The target is a PIN-domain nucleic acid-binding protein from Halanaerobium sp., and the binder is a 65-residue minibinder. All the structures and binding outcomes that follow come from a model, and none has been measured.

Target sequence: MINIYMAKRRLLMNKSNPFLELKNKSVFVDTSAWFALLNKKEQEHAKIKEIYQALLENNNTLIISNQVLGETFTLLRYRIKNNEPPFKFIELINKSMMIKKVFVEEKFEKEALKILKDYQDQKFSYVDATSFAVMNGLELKYALSLDTHFAAAGFIIP

Starting binder: QEEEERRRRLRERLRGLSPARLQDMLRFAIVMRTMFGDGDDDDDDDEDDEEAEELLAALLEALRR

Computed backbone of the complex, before any changes:
């Protein structure tokens, strides 16, 4: 109850810019968000595009892992008839000064496997678990995702 | 008149951004224009295309400062 009042107060103070509390923060972006951003036919495309632009305007740094990169490339290649989107996505990531790629190295992989074992009833995907391990290791609190598993893992979804 | 106000607010928002941020936003806008601009005129409304072109023009203007 105590934190509910403070959360409501903070939200009311940020009505004109709902992302103000995210200013200068690092935000992990998962496969569902990248796919929705890059596929105009996705139901949530307009919403994710607006959030993405607001994050760039608020001096946010976006984080993607090599696991999310590969999963997103594959999803784009199989779900979109045009061959350009997967490669345009790679170009966007590689040329960006504000999107940082993090490799899931051995220590993150070990933590991801522990997460999968400890939370078997949540049915996290392997990539989700590697994302959670990266976020824990980098002390990231925020994820842009359409997947409710990030909230279930204790991360803040904008 | 609302359109003119929206354009003014957009330009003001972009003036506070670093060149690196403006370049990243421009790159994203070009990627989206390239992927969707060629064959979707009849599927989507023209407002999305106008907003995309308005954003692109504003980004180019901001980078010339």
């Amino acid at each position: 109850m105590i934190n509910i009042y403070m959360a409501k107060r903070r939200l009311l103070m940020n009505k004109s810019n709902p992302f103000l509390e995210l200013k200068n923060k690092s935000v992990f972006v998962d496969t569902s968000a990248w796919f929705a951003l890059l596929n105009k036919k996705e139901q949530e495309h307009a919403k994710i595009k607006e959030i993405y632009q607001a994050l760039l305007e608020n001096n946010n740094t976006l984080i993607i892992s090599n696991q999310v990169l590969g999963e997103t490339f594959t999803l784009l290649r199989y779900r979109i008839k045009n061959n350009e989107p997967p490669f345009k996505f790679i170009e966007l990531i590689n040329k960006s000064m504000m999107i940082k790629k993090v490799f899931v190295e051995e220590k993150f992989e070990k933590e991801a496997l522990k997460i999968l074992k400890d939370y078997q009833d949540q049915k996290f995907s392997y990539v989700d678990a590697t994302s959670f391990a990266v976020m824990n290791g980098l002390e990231l609190k925020y994820a842009l995702s359409l997947d409710t598993h990030f909230a279930a893992a204790g991360f803040i979804i904008p | 008149q609302e359109e003119e106000e929206r354009r003014r607010r957009l330009r003001e928002r972009l003036r506070g951004l670093s060149p690196a941020r403006l370049q990243d936003m421009l790159r994203f806008a070009i990627v989206m224009r390239t992927m969707f601009g060629d064959g979707d005129d009849d599927d989507d409304d023209d407002e999305d295309d106008e907003e995309a072109e308005e954003l692109l023009a504003a980004l180019l203007e901001a980078l010339r400062r």

The site spans target helices and neighboring loops, with hydrophobic residues such as L37, L38, L56, L92, M97 and M98 among charged ones such as K40, E57, K88 and K95. The binder lays its second helix across this surface. Each mutant is built from, and compared with, the working design, meaning the best one so far.

## Mutant 1: M35Q

M35Q leaves predicted affinity about level. The binder's M35, in helix 2, rests against target L38, P85 and K88, while the more polar glutamine finds no lasting partner. Binder F28 also loses target L92, and binder F36 trades K40 for P85. The contacts do not explain why these losses cost so little. M35 stays.

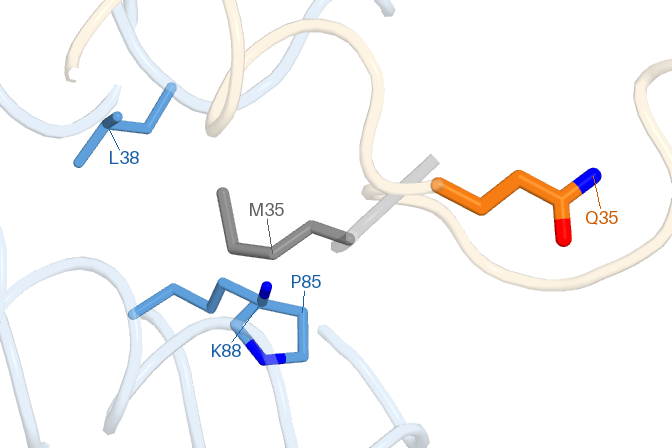
M35Q beside target L38, P85 and K88, with the old side chain gray, the new one orange and target residues blue. Throughout, dashed lines are the polar contacts of just the one model drawn; only those that persist from model to model count as bonds in the text.

## Mutant 2: D24Y and M35S

Computed binding goes down with D24Y and M35S. The binder's D24, in helix 2, hydrogen-bonds to target S96 and the backbone of M97 and M98. The mutant cannot be placed reliably, so its contacts are unknown. Tyrosine may be too bulky for that loop, or serine too small to replace methionine. Neither is kept.

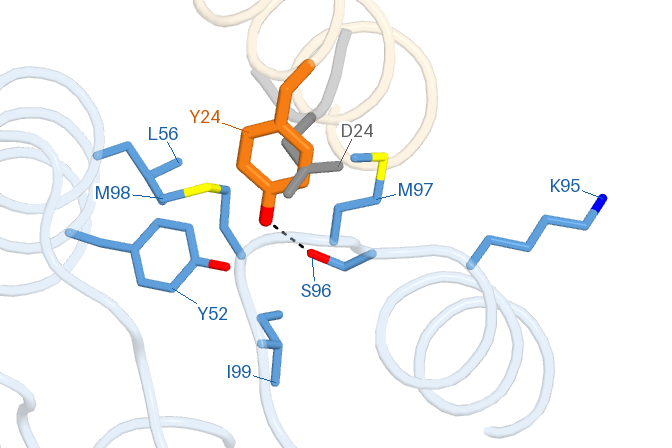
D24Y with target Y52, L56 and the stretch from K95 to I99.

## Mutant 3: F28E and D44E

The pairing of F28E and D44E is computed to be unfavorable, and its binding geometry is uncertain. The binder's F28 lies against target L37, Y52 and L92, whereas its loop residue D44 has no regular partner. Putting a charge in that hydrophobic patch is the likelier problem, though it is not tested alone. Both are dropped.

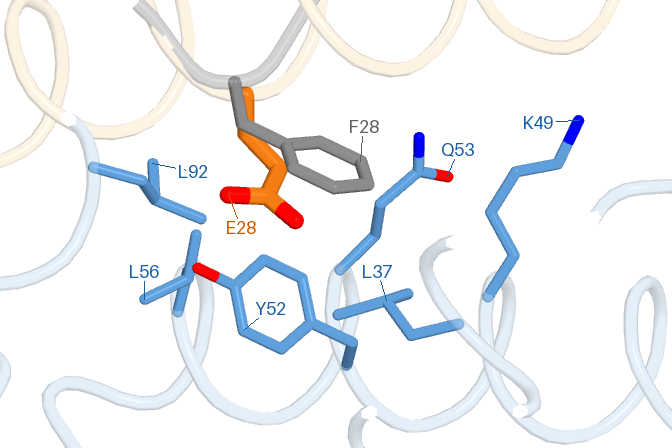
F28E, overlaid on the earlier design's pose, with target L37, Y52, L56 and L92.

## Mutant 4: D24I and F28Y

With D24I and F28Y, predicted affinity falls. Isoleucine cannot make aspartate's side-chain hydrogen bonds to the target's S96–M98 loop, and tyrosine adds a hydroxyl to the ring at 28. No dependable arrangement emerges to tell these effects apart, and the starting design stands.

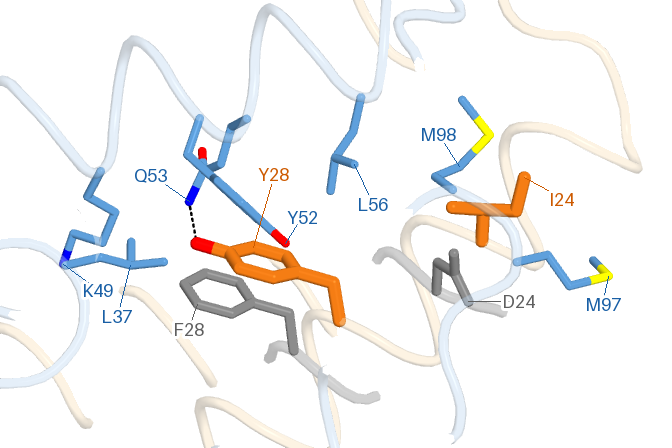
F28Y and D24I near target L37, Y52, L56, M97 and M98.

## Mutant 5: R21Q

R21Q raises predicted affinity sharply. In helix 2, the binder's arginine hydrogen-bonds to target N59 and the backbone of L56 and N60. Glutamine bonds to the backbone of L56 and E57 instead, while still touching N59 and M98. Binder D24 now reaches target L56, and binder T34 meets K88.

A shorter, neutral side chain can still satisfy backbone groups, and may let the helix settle more closely. This mutant becomes the working design.

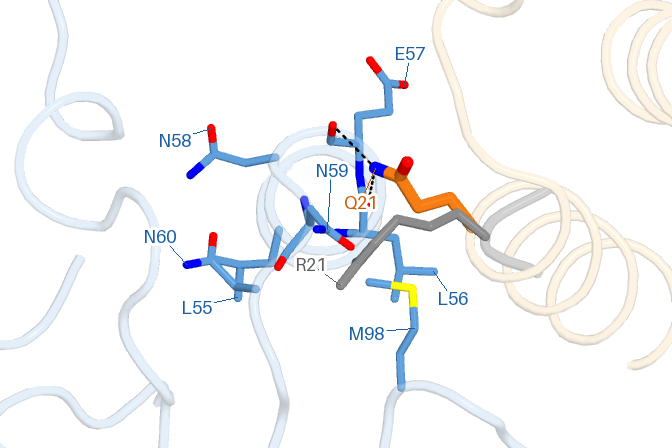
R21Q beside target L55 through N60 and M98.

## Mutant 6: Q21Y

Q21Y sends computed binding steeply down, with no trustworthy placement of the binder. A rigid aromatic ring probably cannot reproduce the glutamine amide's hydrogen bonds to the target backbone at L56 and E57. Q21 stays.

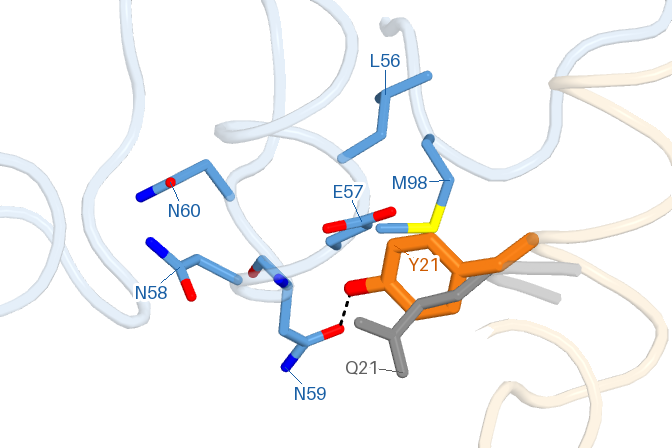
Q21Y beside target L56 through N60 and M98.

## Mutant 7: L17I and R27K

Together, L17I and R27K are computed to be unfavorable. In the binder loop before helix 2, isoleucine touches target E57 just as leucine does. In the helix, R27 leans on target L92 and K95 and hydrogen-bonds to the K95 backbone, but lysine only grazes them. Binder D24 also loses L56. The weaker contact at 27 is a plausible cause, and both mutations are discarded.

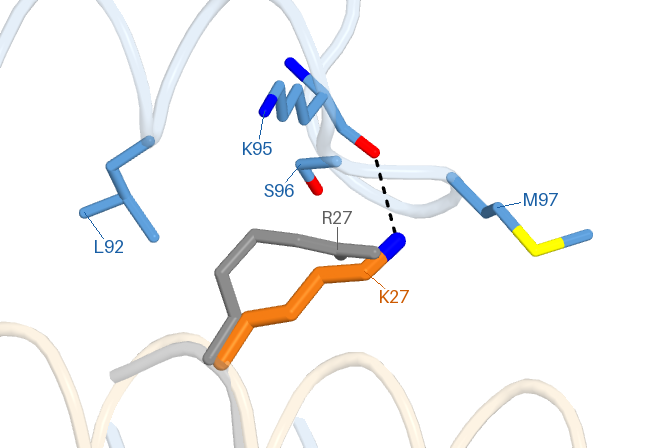
R27K near target L92, K95, S96 and M97.

## Mutant 8: L17P

Predicted affinity falls a long way with L17P. The binder's contact from this position to target E57 disappears. That loss alone seems small for such a drop, so proline's restricted backbone may also distort the approach to helix 2. L17 is retained.

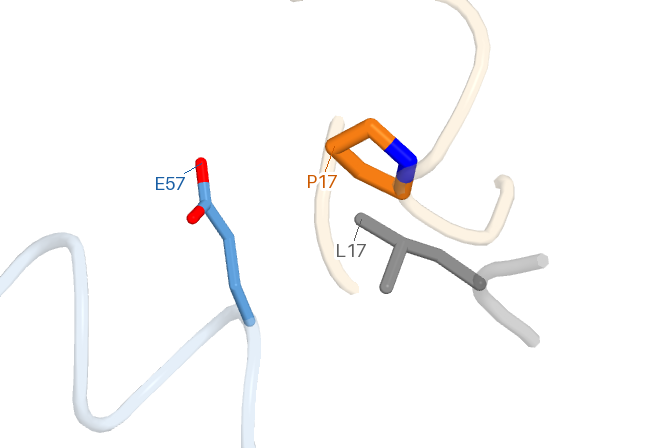
L17P next to target E57.

## Mutant 9: M25Q and F28V

M25Q with F28V lowers computed binding. In helix 2, glutamine keeps methionine's contact with target L56 but loses E57, and valine keeps L37, Y52 and L92 but loses K49. Binder Q21 also gives up its hydrogen bond to E57. A new salt bridge from binder R13 to target E50 and added contacts with L38 apparently do not compensate. Neither mutation goes forward.

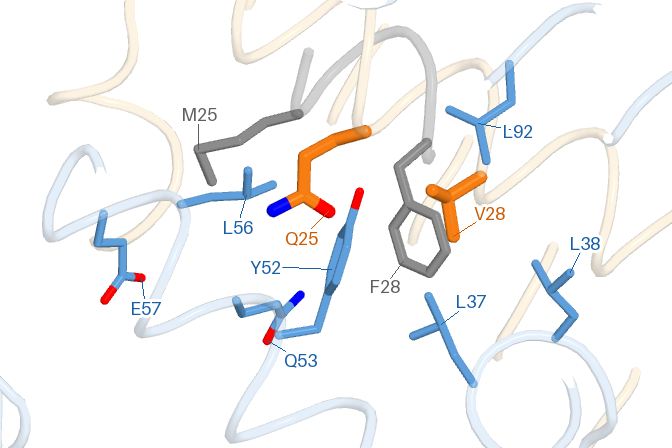
F28V and M25Q among target L37, Y52, L56, E57 and L92.

## Mutant 10: Q21Y and D24H

For Q21Y combined with D24H, predicted affinity falls. Tyrosine touches target L56, E57 and M98 without glutamine's backbone hydrogen bonds. Histidine bonds to target Y52 and S96 and reaches L92 and I99, but loses aspartate's bonds to the M97 and M98 backbone. The binder shifts, and its R13 and L17 leave target E57.

The drop is milder than with Q21Y alone, so histidine may partly accommodate the ring. Still, the new contacts seem a poor exchange for backbone hydrogen bonds, and the pair is rejected.

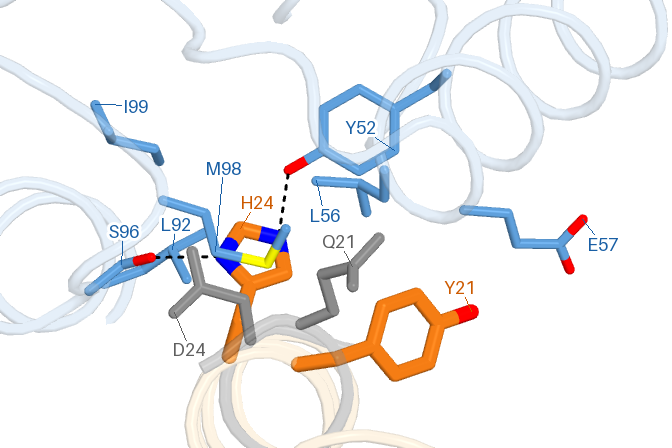
D24H and Q21Y with target Y52, L56, E57, S96 and M98.

## Mutant 11: L17F and D48F

The double mutation L17F and D48F is computed to be unfavorable. F17 adds target L56 to the existing E57 contact, and F48, in binder helix 3, gains a partner in target K40. However, binder Q21 loses N59 and its hydrogen bond to E57, and binder D24 loses L56. The added bulk may unseat these neighbors. The working design is unchanged.

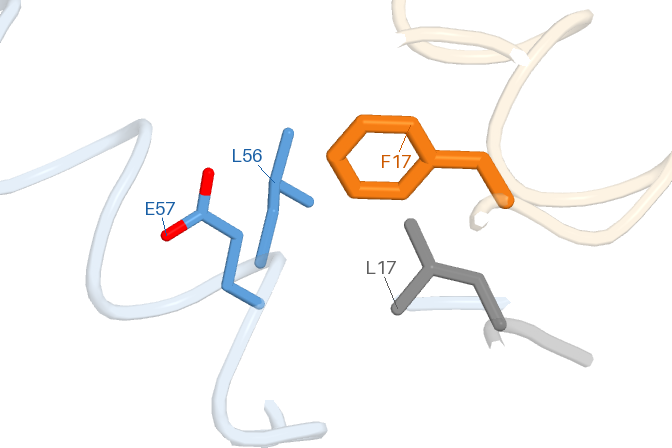
L17F beside target L56 and E57.

## Mutant 12: E2T and A20V

Computed binding goes up with E2T and A20V. Binder position 2 makes no stable target contact in either form. In helix 2, alanine at 20 touches only target M97, while valine reaches M98 too, although binder D24 loses L56. Better hydrophobic coverage of the methionines is the likely gain, but a contribution from E2T cannot be excluded. Both join the working design.

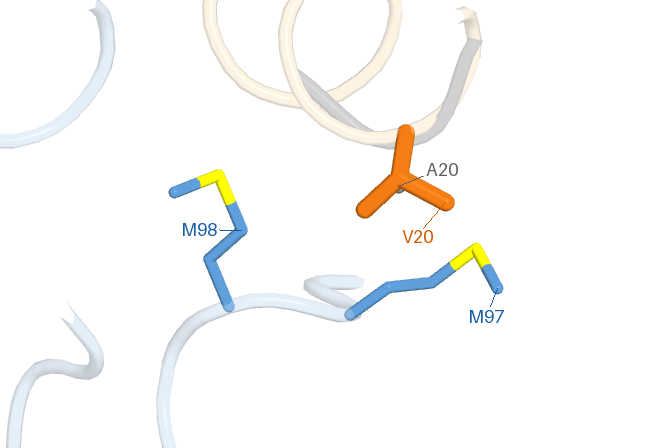
A20V against target M97 and M98.

## Mutant 13: V20I and D42K

V20I and D42K make little difference to predicted affinity. Isoleucine meets the same target methionines as valine, suggesting that its extra carbon adds little. The charge reversal at 42 lies in a binder loop with no persistent target contact. Neither is adopted.

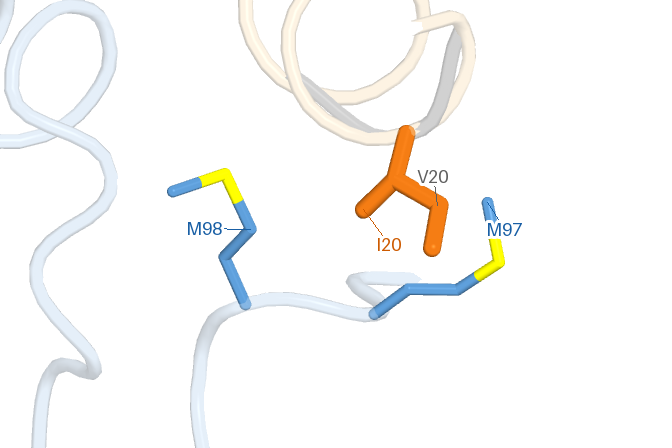
V20I against target M97 and M98.

## Mutant 14: M32A and D49K

With M32A and D49K, computed binding holds roughly steady. The binder's M32 only brushes target L37, L38 and H45, so alanine has little to lose. Lysine at 49, in helix 3, removes a salt bridge to target K40. Binder M35 moves from P85 and K88 toward K40, while binder V31 picks up K88. These exchanges may cancel, and the working design stays.

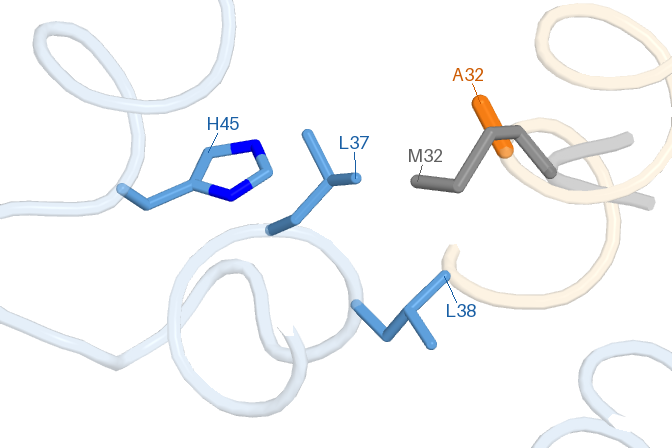
M32A near target L37, L38 and H45.

## Mutant 15: R27L and F36Y

Predicted affinity rises with R27L and F36Y, both in helix 2. Leucine gives up arginine's hydrogen bond to the target K95 backbone, but keeps touching L92 and K95 and adds S96. Tyrosine stays against target K40 and hydrogen-bonds to the L38 backbone. Binder V31 gains K88 and L92, and binder D24 regains L56.

Leucine suits a hydrophobic neighbor and removes a positive charge beside a lysine, while tyrosine adds a polar anchor. Either could account for the gain, and both are carried forward.

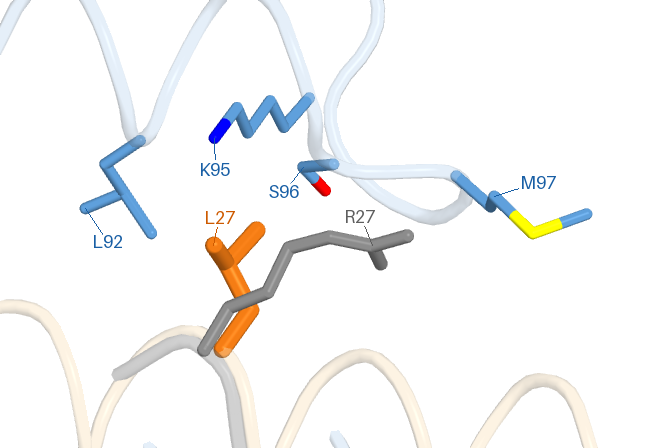
R27L near target L92, K95, S96 and M97.

## Mutant 16: F28Y

On its own, F28Y is computed to be about neutral. The ring keeps target L37, K49 and Y52 and adds a hydrogen bond to the L37 backbone, which may only repay the cost of taking a hydroxyl out of water. This points to D24I as the trouble in mutant 4, although the surrounding sequence has since changed. F28 remains.

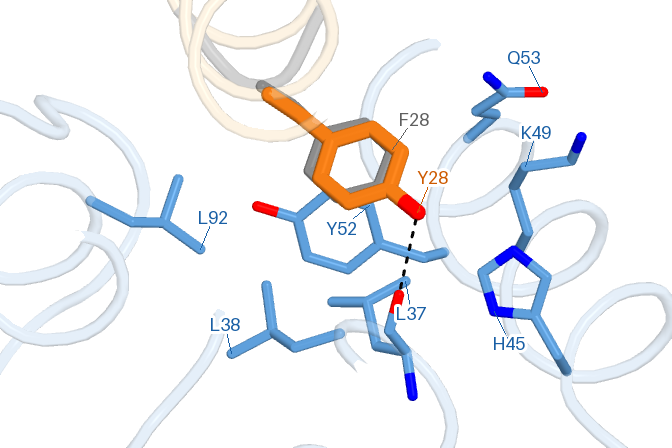
F28Y among target L37, L38, K49, Y52 and L92.

## Mutant 17: G39E

G39E leaves computed binding essentially unchanged. Neither glycine nor glutamate at this binder loop position engages the target consistently, so the mutation is not kept.

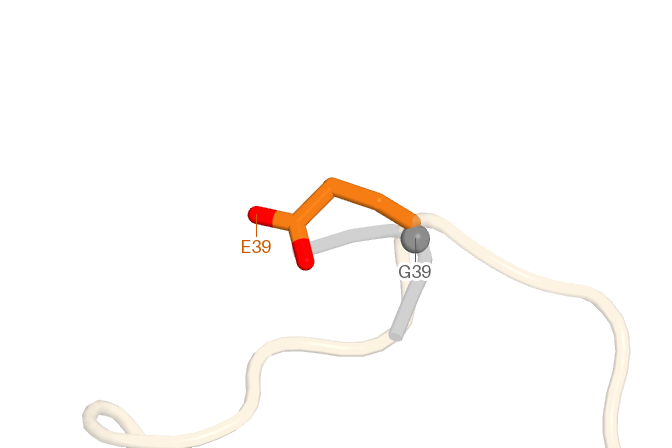
G39E, with no target residue close enough to draw.

## Mutant 18: G39E and E53A

Predicted affinity stays about the same with G39E and E53A. Here the binder's E39 just skims target N82, and position 53, in helix 3, has no lasting contact before or after. Both seem peripheral, and neither is retained.

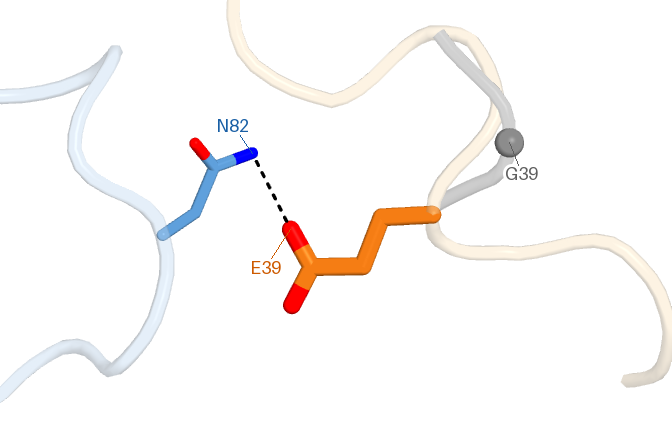
G39E near target N82.

## What the target wants

The best design is mutant 15, which carries E2T, A20V, R21Q, R27L and F36Y. Its modelled interface is confident, and its predicted affinity is far above that of the start.

Final binder: QTEEERRRRLRERLRGLSPVQLQDMLLFAIVMRTMYGDGDDDDDDDEDDEEAEELLAALLEALRR

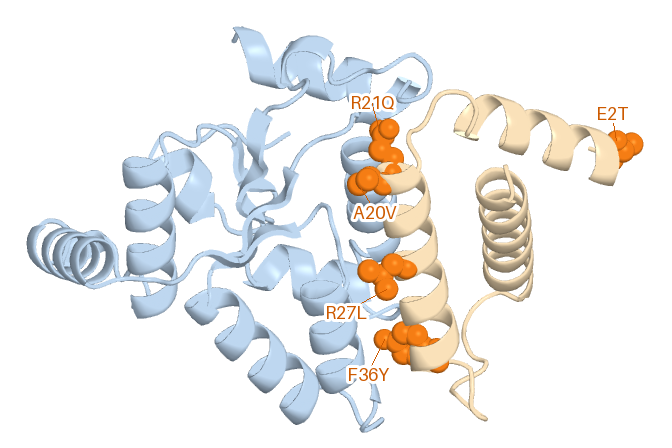
The final complex, with the target pale blue, the binder pale orange and side chains that differ from the start as orange spheres.

The predictions favor an interface carried by binder helix 2, with polar side chains that reach the target's backbone. Glutamine at 21, the clearest single gain, bonds to L56 and E57, and aspartate at 24 holds the S96–M98 loop. Tyrosine at 36, introduced together with R27L, bonds to L38.

Around these anchors, the predictions favor hydrophobic side chains: valine or isoleucine at 20 for target M97 and M98, methionine at 25 for L56, leucine at 27 for L92 and K95, and phenylalanine or tyrosine at 28 for L37 and Y52. Leucine at 17 and arginine at 13 flank target E57.

Avoid proline at 17 and tyrosine at 21. Replacing D24 or putting a charge or small side chain at 28 also looks risky, though that evidence comes from double mutants. The changes tried at 32, 39, 42, 49 and 53, and glutamine at 35, offer no predicted benefit.